Student: The target is a head-tail adaptor protein from Marivivens, possibly a single domain of it, and the binder is an antibody Fv.

Target sequence: MKAPVLNTPLTLQTRTRTPDDAGGYAEGWSDVATVWAAVDARASASGTSLRIMARNDVRPALHDRILSGGRTYTINAVADAQRGFLLCFAKEDT

Starting Fv: VH: QVQLQQPGAELVKPGASVKLSCKASGYNFEQFNVHWVKQRPGHGLEWIGEIDTVTGKPNYNEKIQKKATLTADKSSSTAFMQLSSLTSEDSAVYYCARLTVYPSRAVWGAGTTVTVSS VL: DILLTQSPAILSVSPGERVSFSCRASQSVQRLLHWYQQRTNGSPRLLIKYISTSVSGIPSRFSGSGSGTDFTLSINSVESEDIANYYCQQGFHDARTFGSGTKLEIK

Predicted complex (target, then binder):
Amino acid sequence: MKAPVLNTPLTLQTRTRTPDDAGGYAEGWSDVATVWAAVDARASASGTSLRIMARNDVRPALHDRILSGGRTYTINAVADAQRGFLLCFAKEDT
Amino acid sequence: QVQLQQPGAELVKPGASVKLSCKASGYNFEQFNVHWVKQRPGHGLEWIGEIDTVTGKPNYNEKIQKKATLTADKSSSTAFMQLSSLTSEDSAVYYCARLTVYPSRAVWGAGTTVTVSS
Amino acid sequence: DILLTQSPAILSVSPGERVSFSCRASQSVQRLLHWYQQRTNGSPRLLIKYISTSVSGIPSRFSGSGSGTDFTLSINSVESEDIANYYCQQGFHDARTFGSGTKLEIK
Repeated sequence: MKAPVLNTPLTLQTRTRTPDDAGGYAEGWSDVATVWAAVDARASASGTSLRIMARNDVRPALHDRILSGGRTYTINAVADAQRGFLLCFAKEDT
Repeated sequence: QVQLQQPGAELVKPGASVKLSCKASGYNFEQFNVHWVKQRPGHGLEWIGEIDTVTGKPNYNEKIQKKATLTADKSSSTAFMQLSSLTSEDSAVYYCARLTVYPSRAVWGAGTTVTVSS
Repeated sequence: DILLTQSPAILSVSPGERVSFSCRASQSVQRLLHWYQQRTNGSPRLLIKYISTSVSGIPSRFSGSGSGTDFTLSINSVESEDIANYYCQQGFHDARTFGSGTKLEIK
């Protein structure tokens, strides 16, 4: 098996909730890590889906967000891949 | 204020075991592996292994004799390394670390100095 | 089975001089090569990540370059606080590996 080529920098983000002055919350995103990955993009009628392979020392959570190329993608699956790597799937936000 | 807290020192007799702790605070413990690194006096850094804090699955450095058993307790945000069958060559500083480069920095504990002596 | 070889083992320079630290990998580590500083009695501190990316809070005199198997850490004007050991570390292969280290001394 040929080692993946980790040539694409991605920003992994997680949802935040910050108290507002009215007793509720403002929602936003904070950076978790810069992740160098092998990315395979596939277009469909509903937008672009990403298949992401990266080292397994950061584990994305479901519904975390990927920022890449000015676009955002929501993570909908995370799986172990070959030894020491994670496979992550994300779909472009509408 | 991301931190990994380790006890400062452990004195252990030859042949015994010791369990070192590494308590995380200020970040999501379950999102990052915890790594362990050995440094003998006057020597460089030697990677021992890592623990997946979600699955509990360890990954060990296969090039060195196994002395360590890695575990994690999600409820206390604490990683552990048990060292067994200790000899004087196991006297070293043992660091825990989050080696994943978070946007600005990696995080290291202050290290636990293990001294094996009769 | 990856080896990170740092050379030289000891660098001895005067304050204000430019210094470069070499790290060579026995196999490609792609971009997952990081540099650490360790002062006497201290924990390692990340200086440069992903070959050349600056780390917040690290003086701008530190920079990194290289690709694949051949990497360099540079200090463009050495200060006395830079006395330390310097290590490269790779995060691509399954077993993480630290380099052999280079000690920086100031005359």

Where does the Fv sit?

Tutor: It covers target residues A3 to L6 near the N-terminus, W36, R55 to D57, and R83 to F85, mostly through VL. Numbering is sequential along each chain, and residues without a VH or VL label are the target's. Every structure and every effect on binding here comes from computation, not measurement.

Student: What happens with E to H at position 50 of VH, plus Y to G at position 50 and D to R at position 94 of VL?

Tutor: That variant is predicted to be severely damaging, and it has no reliable pose. In the parent, VH E50 grazes N56, VL Y50 rests against W36, and VL D94 forms a salt bridge with R83. Glycine removes a ring and arginine brings like charges together, but the blame cannot be divided.

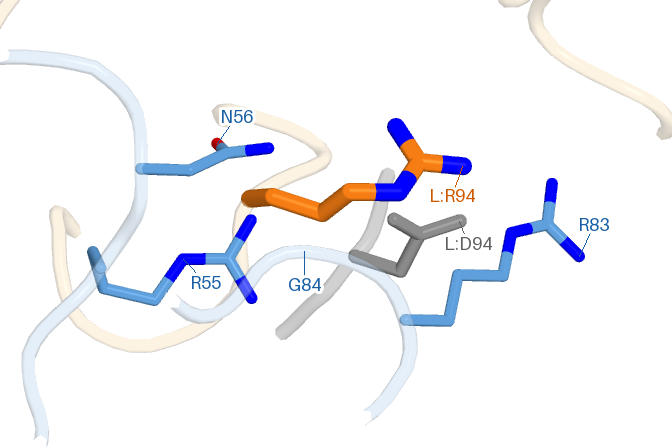
D to R at position 94 of VL, overlaid on the parent's pose near R55 and R83, with the old side chain gray, the new one orange and target residues blue. Dashes in these pictures mark polar contacts in a single prediction; a bond that most other predictions lack is treated as absent in the text.

Student: And Q to N at position 30 with F to Y at position 92, both in VL?

Tutor: Heavy damage is predicted, with no dependable pose. VL Q30 in CDR-L1 hydrogen-bonds to the backbone of P4 and L6, which a shorter amide may not reach. VL F92 in CDR-L3 nestles against A3, L6 and F85, where a hydroxyl may be unwelcome.

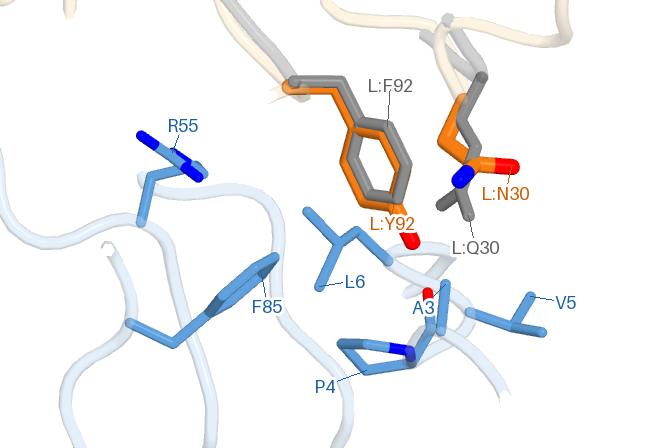
Q to N at position 30 and F to Y at position 92 of VL, overlaid on the parent's pose beside A3 to L6 and F85.

Student: What about R to A at position 96 of VL?

Tutor: This replacement alone is predicted to be very damaging, leaving the pose unresolved. VL R96 in CDR-L3 pairs with D57 while lying near the positive R55. The salt bridge apparently outweighs that repulsion.

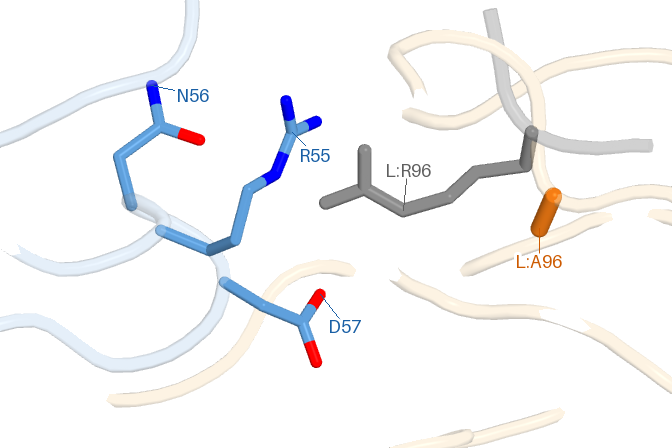
R to A at position 96 of VL, with R55, N56 and D57.

Student: Suppose we take Q to D at position 31 of VH and F to V at position 92 of VL.

Tutor: The pair is predicted to be strongly damaging, and its placement is uncertain. VH Q31 in CDR-H1 only brushes R59 and P60. Valine may leave the hydrophobic patch under VL F92 poorly covered, though the aspartate could also contribute.

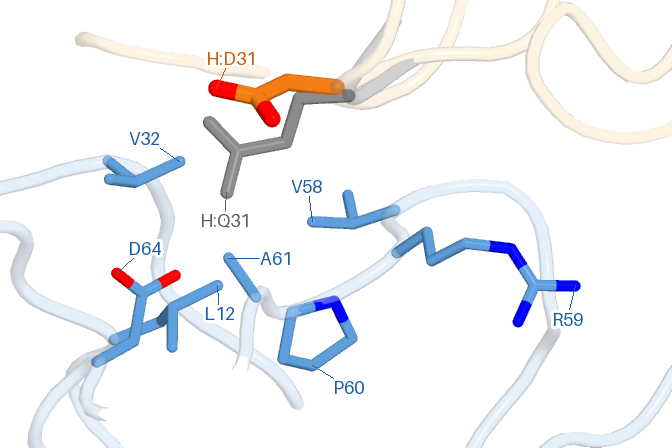
Q to D at position 31 of VH, overlaid on the parent's pose near R59, P60 and D64.

Student: How about N to L at position 33 of VH, with H to F at position 93 and R to H at position 96 of VL?

Tutor: It is predicted to be plainly damaging, with no trustworthy pose. VH N33 and VL H93 merely skim N56 and R55, respectively. Histidine is shorter than arginine and mostly neutral, so losing the bridge from VL R96 to D57 is a plausible cause.

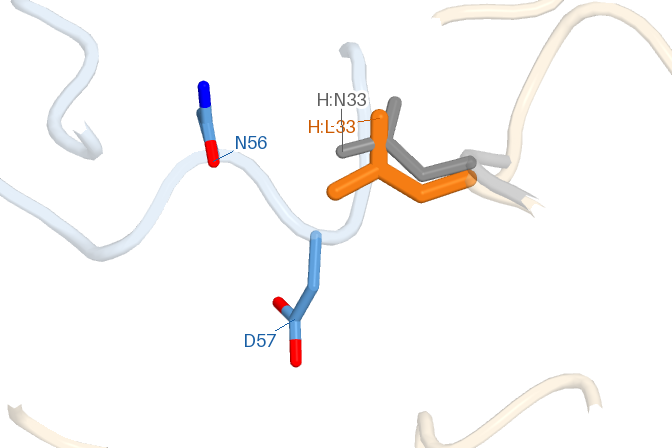
N to L at position 33 of VH, with N56 and D57.

Student: What of Y to R at position 102 of VH, with G to L at position 91 and D to S at position 94 of VL?

Tutor: The prediction is severely damaging, without a settled pose. VH Y102 lightly touches D31 and A33. VL G91 hydrogen-bonds to R55 through its backbone, where leucine might crowd the interface, and serine gives up the salt bridge from VL D94 to R83.

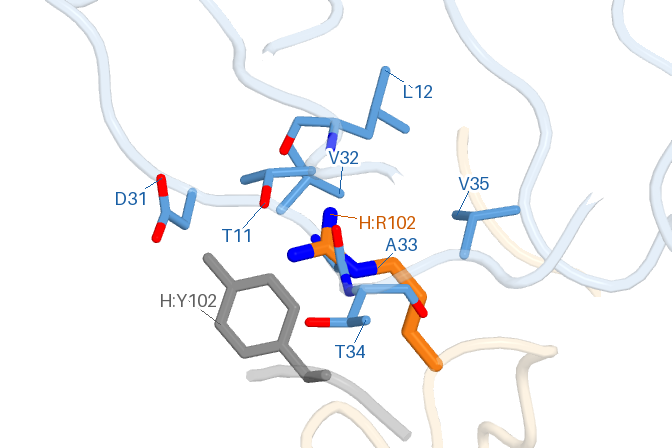
Y to R at position 102 of VH, overlaid on the parent's pose near D31 to T34.

Student: And Y to R at position 50 of VL?

Tutor: That is predicted to be highly damaging, and no credible pose emerges. This CDR-L2 tyrosine lies against W36, which probably prefers its ring to a flexible, charged chain.

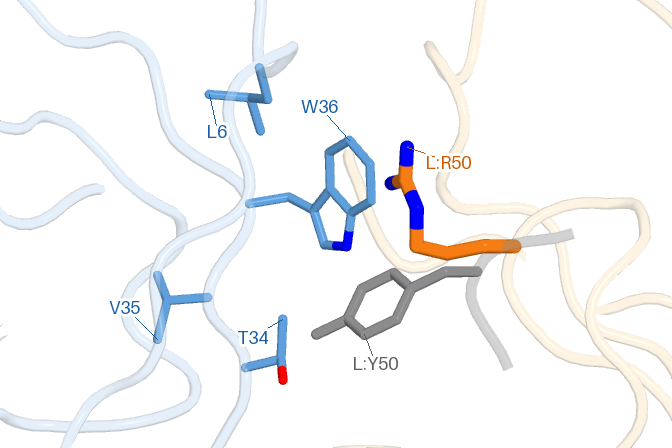
Y to R at position 50 of VL, with T34, V35 and W36.

Student: What does Q to R at position 31 of VH do?

Tutor: It is predicted to be clearly advantageous, so this variant becomes the parent. Where glutamine made only glancing contact, VH R31 leans on V32, hydrogen-bonds with the R59 backbone and forms a salt bridge with D64. Its reach and charge seem to anchor CDR-H1, as VH E30 and VH N33 also gain bonds to R59, although VH E50 now sits near the like-charged D57.

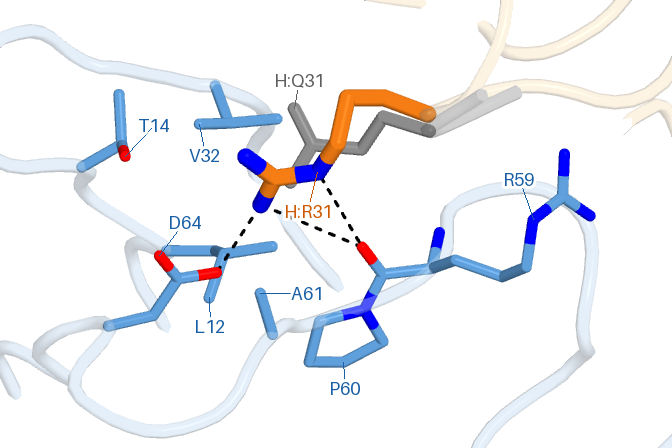
Q to R at position 31 of VH, with V32, R59 and D64.

Student: Then R to N at position 31 and V to Q at position 54, both in VH?

Tutor: Together they are predicted to be very damaging, and the pose becomes unreliable. Asparagine is short and cannot form the salt bridge with D64. Glutamine also replaces a nonpolar CDR-H2 contact with R59, so either replacement could matter.

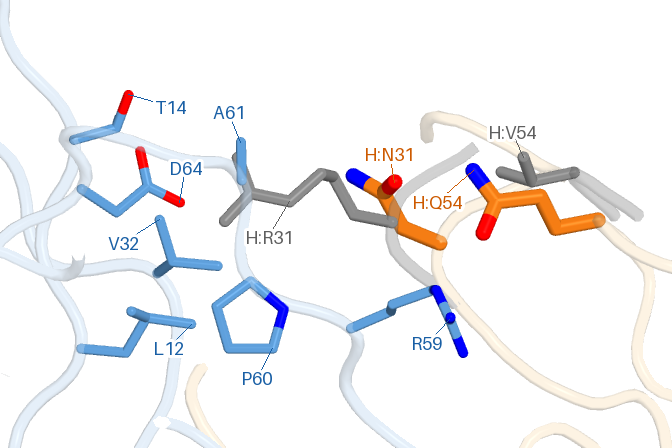
R to N at position 31 and V to Q at position 54 of VH, with V32, R59 and D64.

Student: How does R to Y at position 31 of VH fare with R to V at position 31 of VL?

Tutor: This variant is predicted to be tolerated, about level with the parent, which stays. VH Y31 contacts L12 and V32, keeps the backbone pairing with R59, and trades the salt bridge for hydrogen bonds to T14 and D64. A long hydrogen-bond donor may therefore suffice there. VL V31 touches W36, as arginine did.

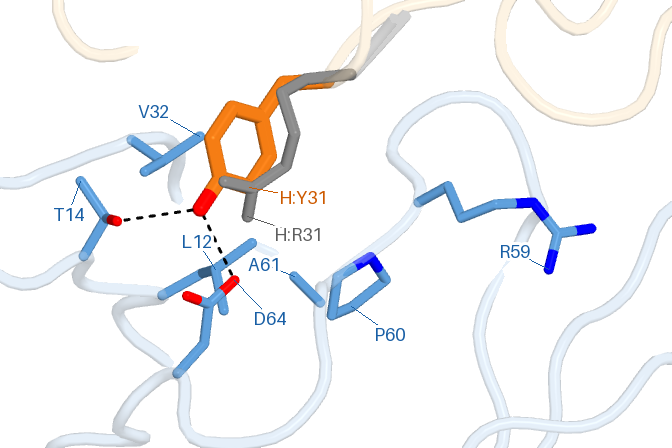
R to Y at position 31 of VH, with L12, T14, V32 and D64.

Student: What about Y to D at position 102 of VH?

Tutor: Clear damage is predicted. The parent's CDR-H3 tyrosine covers V32 and A33, whereas aspartate touches T34 instead. VH V101 gains contacts, but CDR-L1 loses some with V5, L6 and W36, suggesting that the ring helps seat the whole Fv.

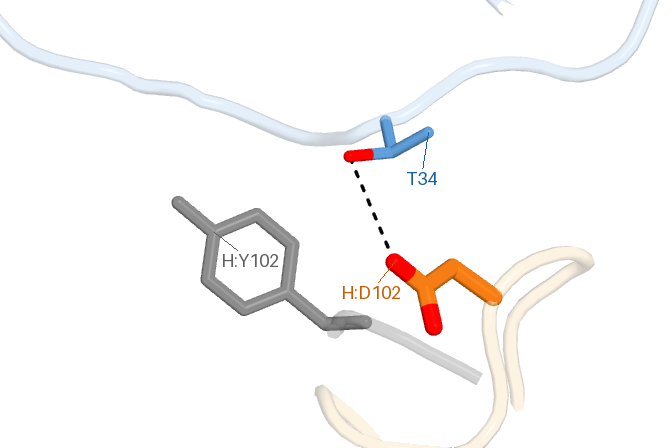
Y to D at position 102 of VH beside T34, with the parent overlaid on the variant's pose.

Student: And D to E at position 52 of VH, with R to Y at position 31 and D to W at position 94 of VL?

Tutor: These are predicted to be plainly advantageous, and all are carried forward. The longer VH E52 keeps the salt bridge to R59 and adds a hydrogen bond to N56. VL Y31 retains W36 and reaches N7, while VL W94 lies against R83 without the old salt bridge, a contact suited to an aromatic ring. VH N33, VH H35 and VH T100 gain contacts with D57, though the bonds from VH E30 and VH N33 to R59 go. This variant cannot separate the credit.

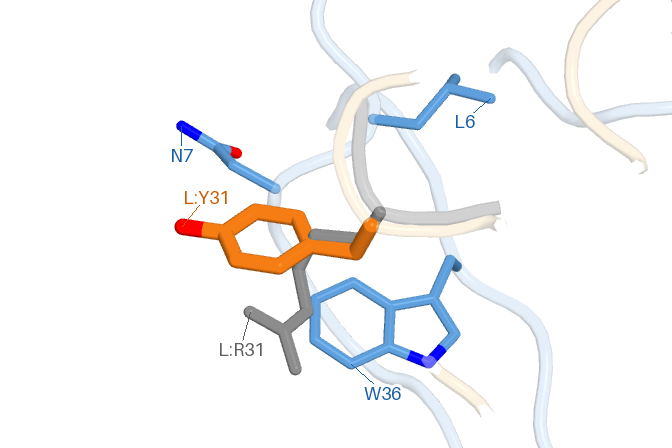
R to Y at position 31 of VL, with L6, N7 and W36.

Student: What follows from V to W at position 54 and N to D at position 59 of VH?

Tutor: They are predicted to be tolerated, with no real change, so the parent stays. Tryptophan contacts R59 as valine did, and VH D59 turns a faint contact with R83 into a salt bridge. However, VH E52 loses its bridge to R59 and VH T100 its backbone bond to D57, perhaps cancelling the gain.

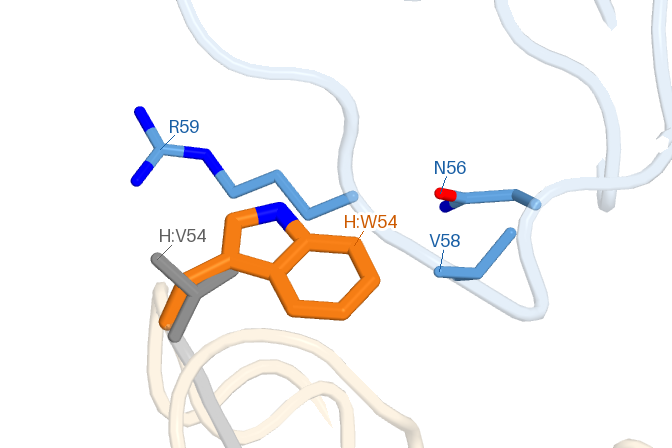
V to W at position 54 of VH, with N56, V58 and R59.

Student: And L to F at position 99 with T to V at position 100, both in VH?

Tutor: The pair is predicted to be distinctly advantageous, giving a new parent. VH F99, like leucine, hardly meets D57. VH V100 exchanges threonine's hydrogen bonds to D57 for close contact with D57 and V58, and VL Y50 gains a bond to the T34 backbone. A nonpolar fit beside V58 may help, but neither replacement is isolated.

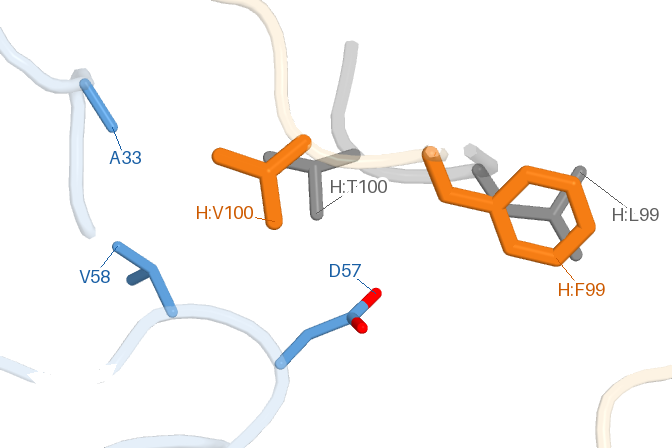
L to F at position 99 and T to V at position 100 of VH, with A33, D57 and V58.

Student: What if VL takes W to D at position 94?

Tutor: That reversion is predicted to be clearly damaging. Tryptophan rests on R83, while aspartate only grazes R55 and R83. VH V100 also loses V58, and VL G91 its bond to R55, so the ring may steady the wider interface.

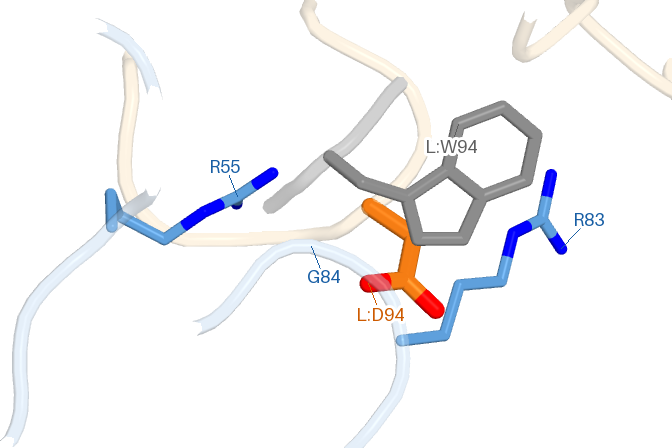
W to D at position 94 of VL, with R55, R83 and G84.

Student: And W to I at position 94 of VL?

Tutor: Isoleucine is predicted to be plainly damaging. It still contacts R83, but VH V100 loses V58 and VH Y102 loses V32. Being hydrophobic seems insufficient without tryptophan's broad face.

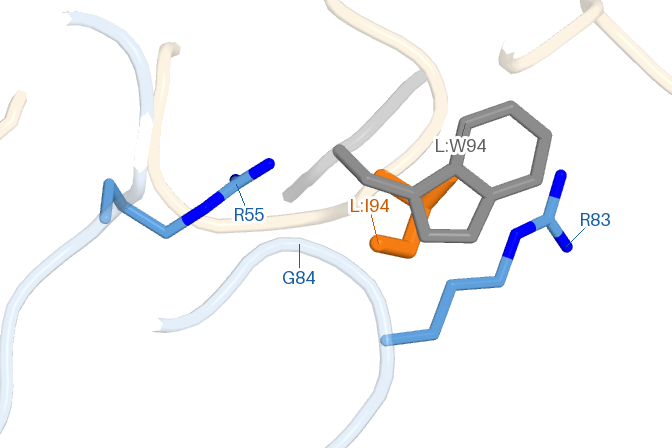
W to I at position 94 of VL, with R55, R83 and G84.

Student: How about R to L at position 105 of VH, with F to L at position 92 and W to D at position 94 of VL?

Tutor: The combination is predicted to be clearly damaging. Neither residue at VH position 105 engages the target steadily, and VL L92 preserves the contacts with A3, L6 and R55. VL D94 now forms salt bridges with R55 and R83, yet these apparently cannot make up for the tryptophan.

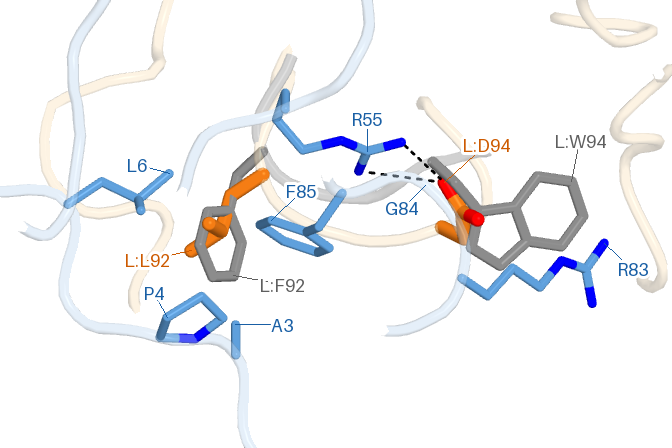
F to L at position 92 and W to D at position 94 of VL, with A3, L6, R55 and R83.

Student: What about R to I at position 31 of VH, with L to F at position 32 and Y to H at position 50 of VL?

Tutor: Severe damage is predicted, with no convincing pose. Isoleucine cannot bond to D64, phenylalanine may crowd L6 where leucine fits, and histidine may fall short of tyrosine's contacts with T34 and W36. Their shares are unknown.

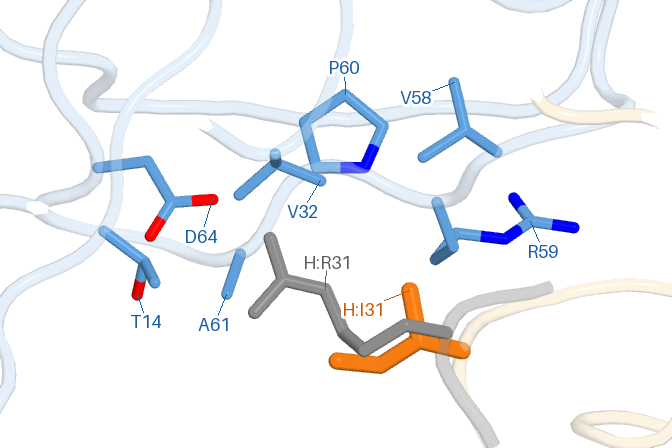
R to I at position 31 of VH, overlaid on the parent's pose near V32, R59 and D64.

Student: Which design comes out best?

Tutor: The current parent, carrying R31, E52, F99 and V100 in VH and Y31 and W94 in VL. It is predicted to bind far better than the start, with moderate confidence in the modelled interface.

Its sequence: VH: QVQLQQPGAELVKPGASVKLSCKASGYNFERFNVHWVKQRPGHGLEWIGEIETVTGKPNYNEKIQKKATLTADKSSSTAFMQLSSLTSEDSAVYYCARFVVYPSRAVWGAGTTVTVSS VL: DILLTQSPAILSVSPGERVSFSCRASQSVQYLLHWYQQRTNGSPRLLIKYISTSVSGIPSRFSGSGSGTDFTLSINSVESEDIANYYCQQGFHWARTFGSGTKLEIK

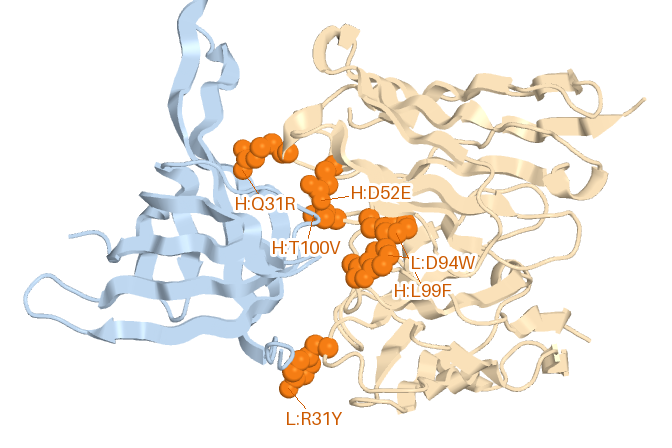
The final complex, with the target pale blue, the binder pale orange and side chains that differ from the start as orange spheres.

Student: So what does this target want from a binder?

Tutor: The predictions favor a long hydrogen-bond donor, arginine or tyrosine, at VH position 31 to reach D64, and arginine at VL position 96 for D57. They favor aromatic rings too: VL W94 against R83, VL Y50 against W36 and VH Y102 against V32. With less direct evidence, they support VL Q30 and VL F92 along the target's N-terminus, VL G91 at R55, VL Y31 by N7, VH E52 by N56 and R59, and VH V100 beside V58. Avoid shortening the side chains that reach D57 and D64, or trading those rings for charges, since an added salt bridge does not guarantee better predicted binding.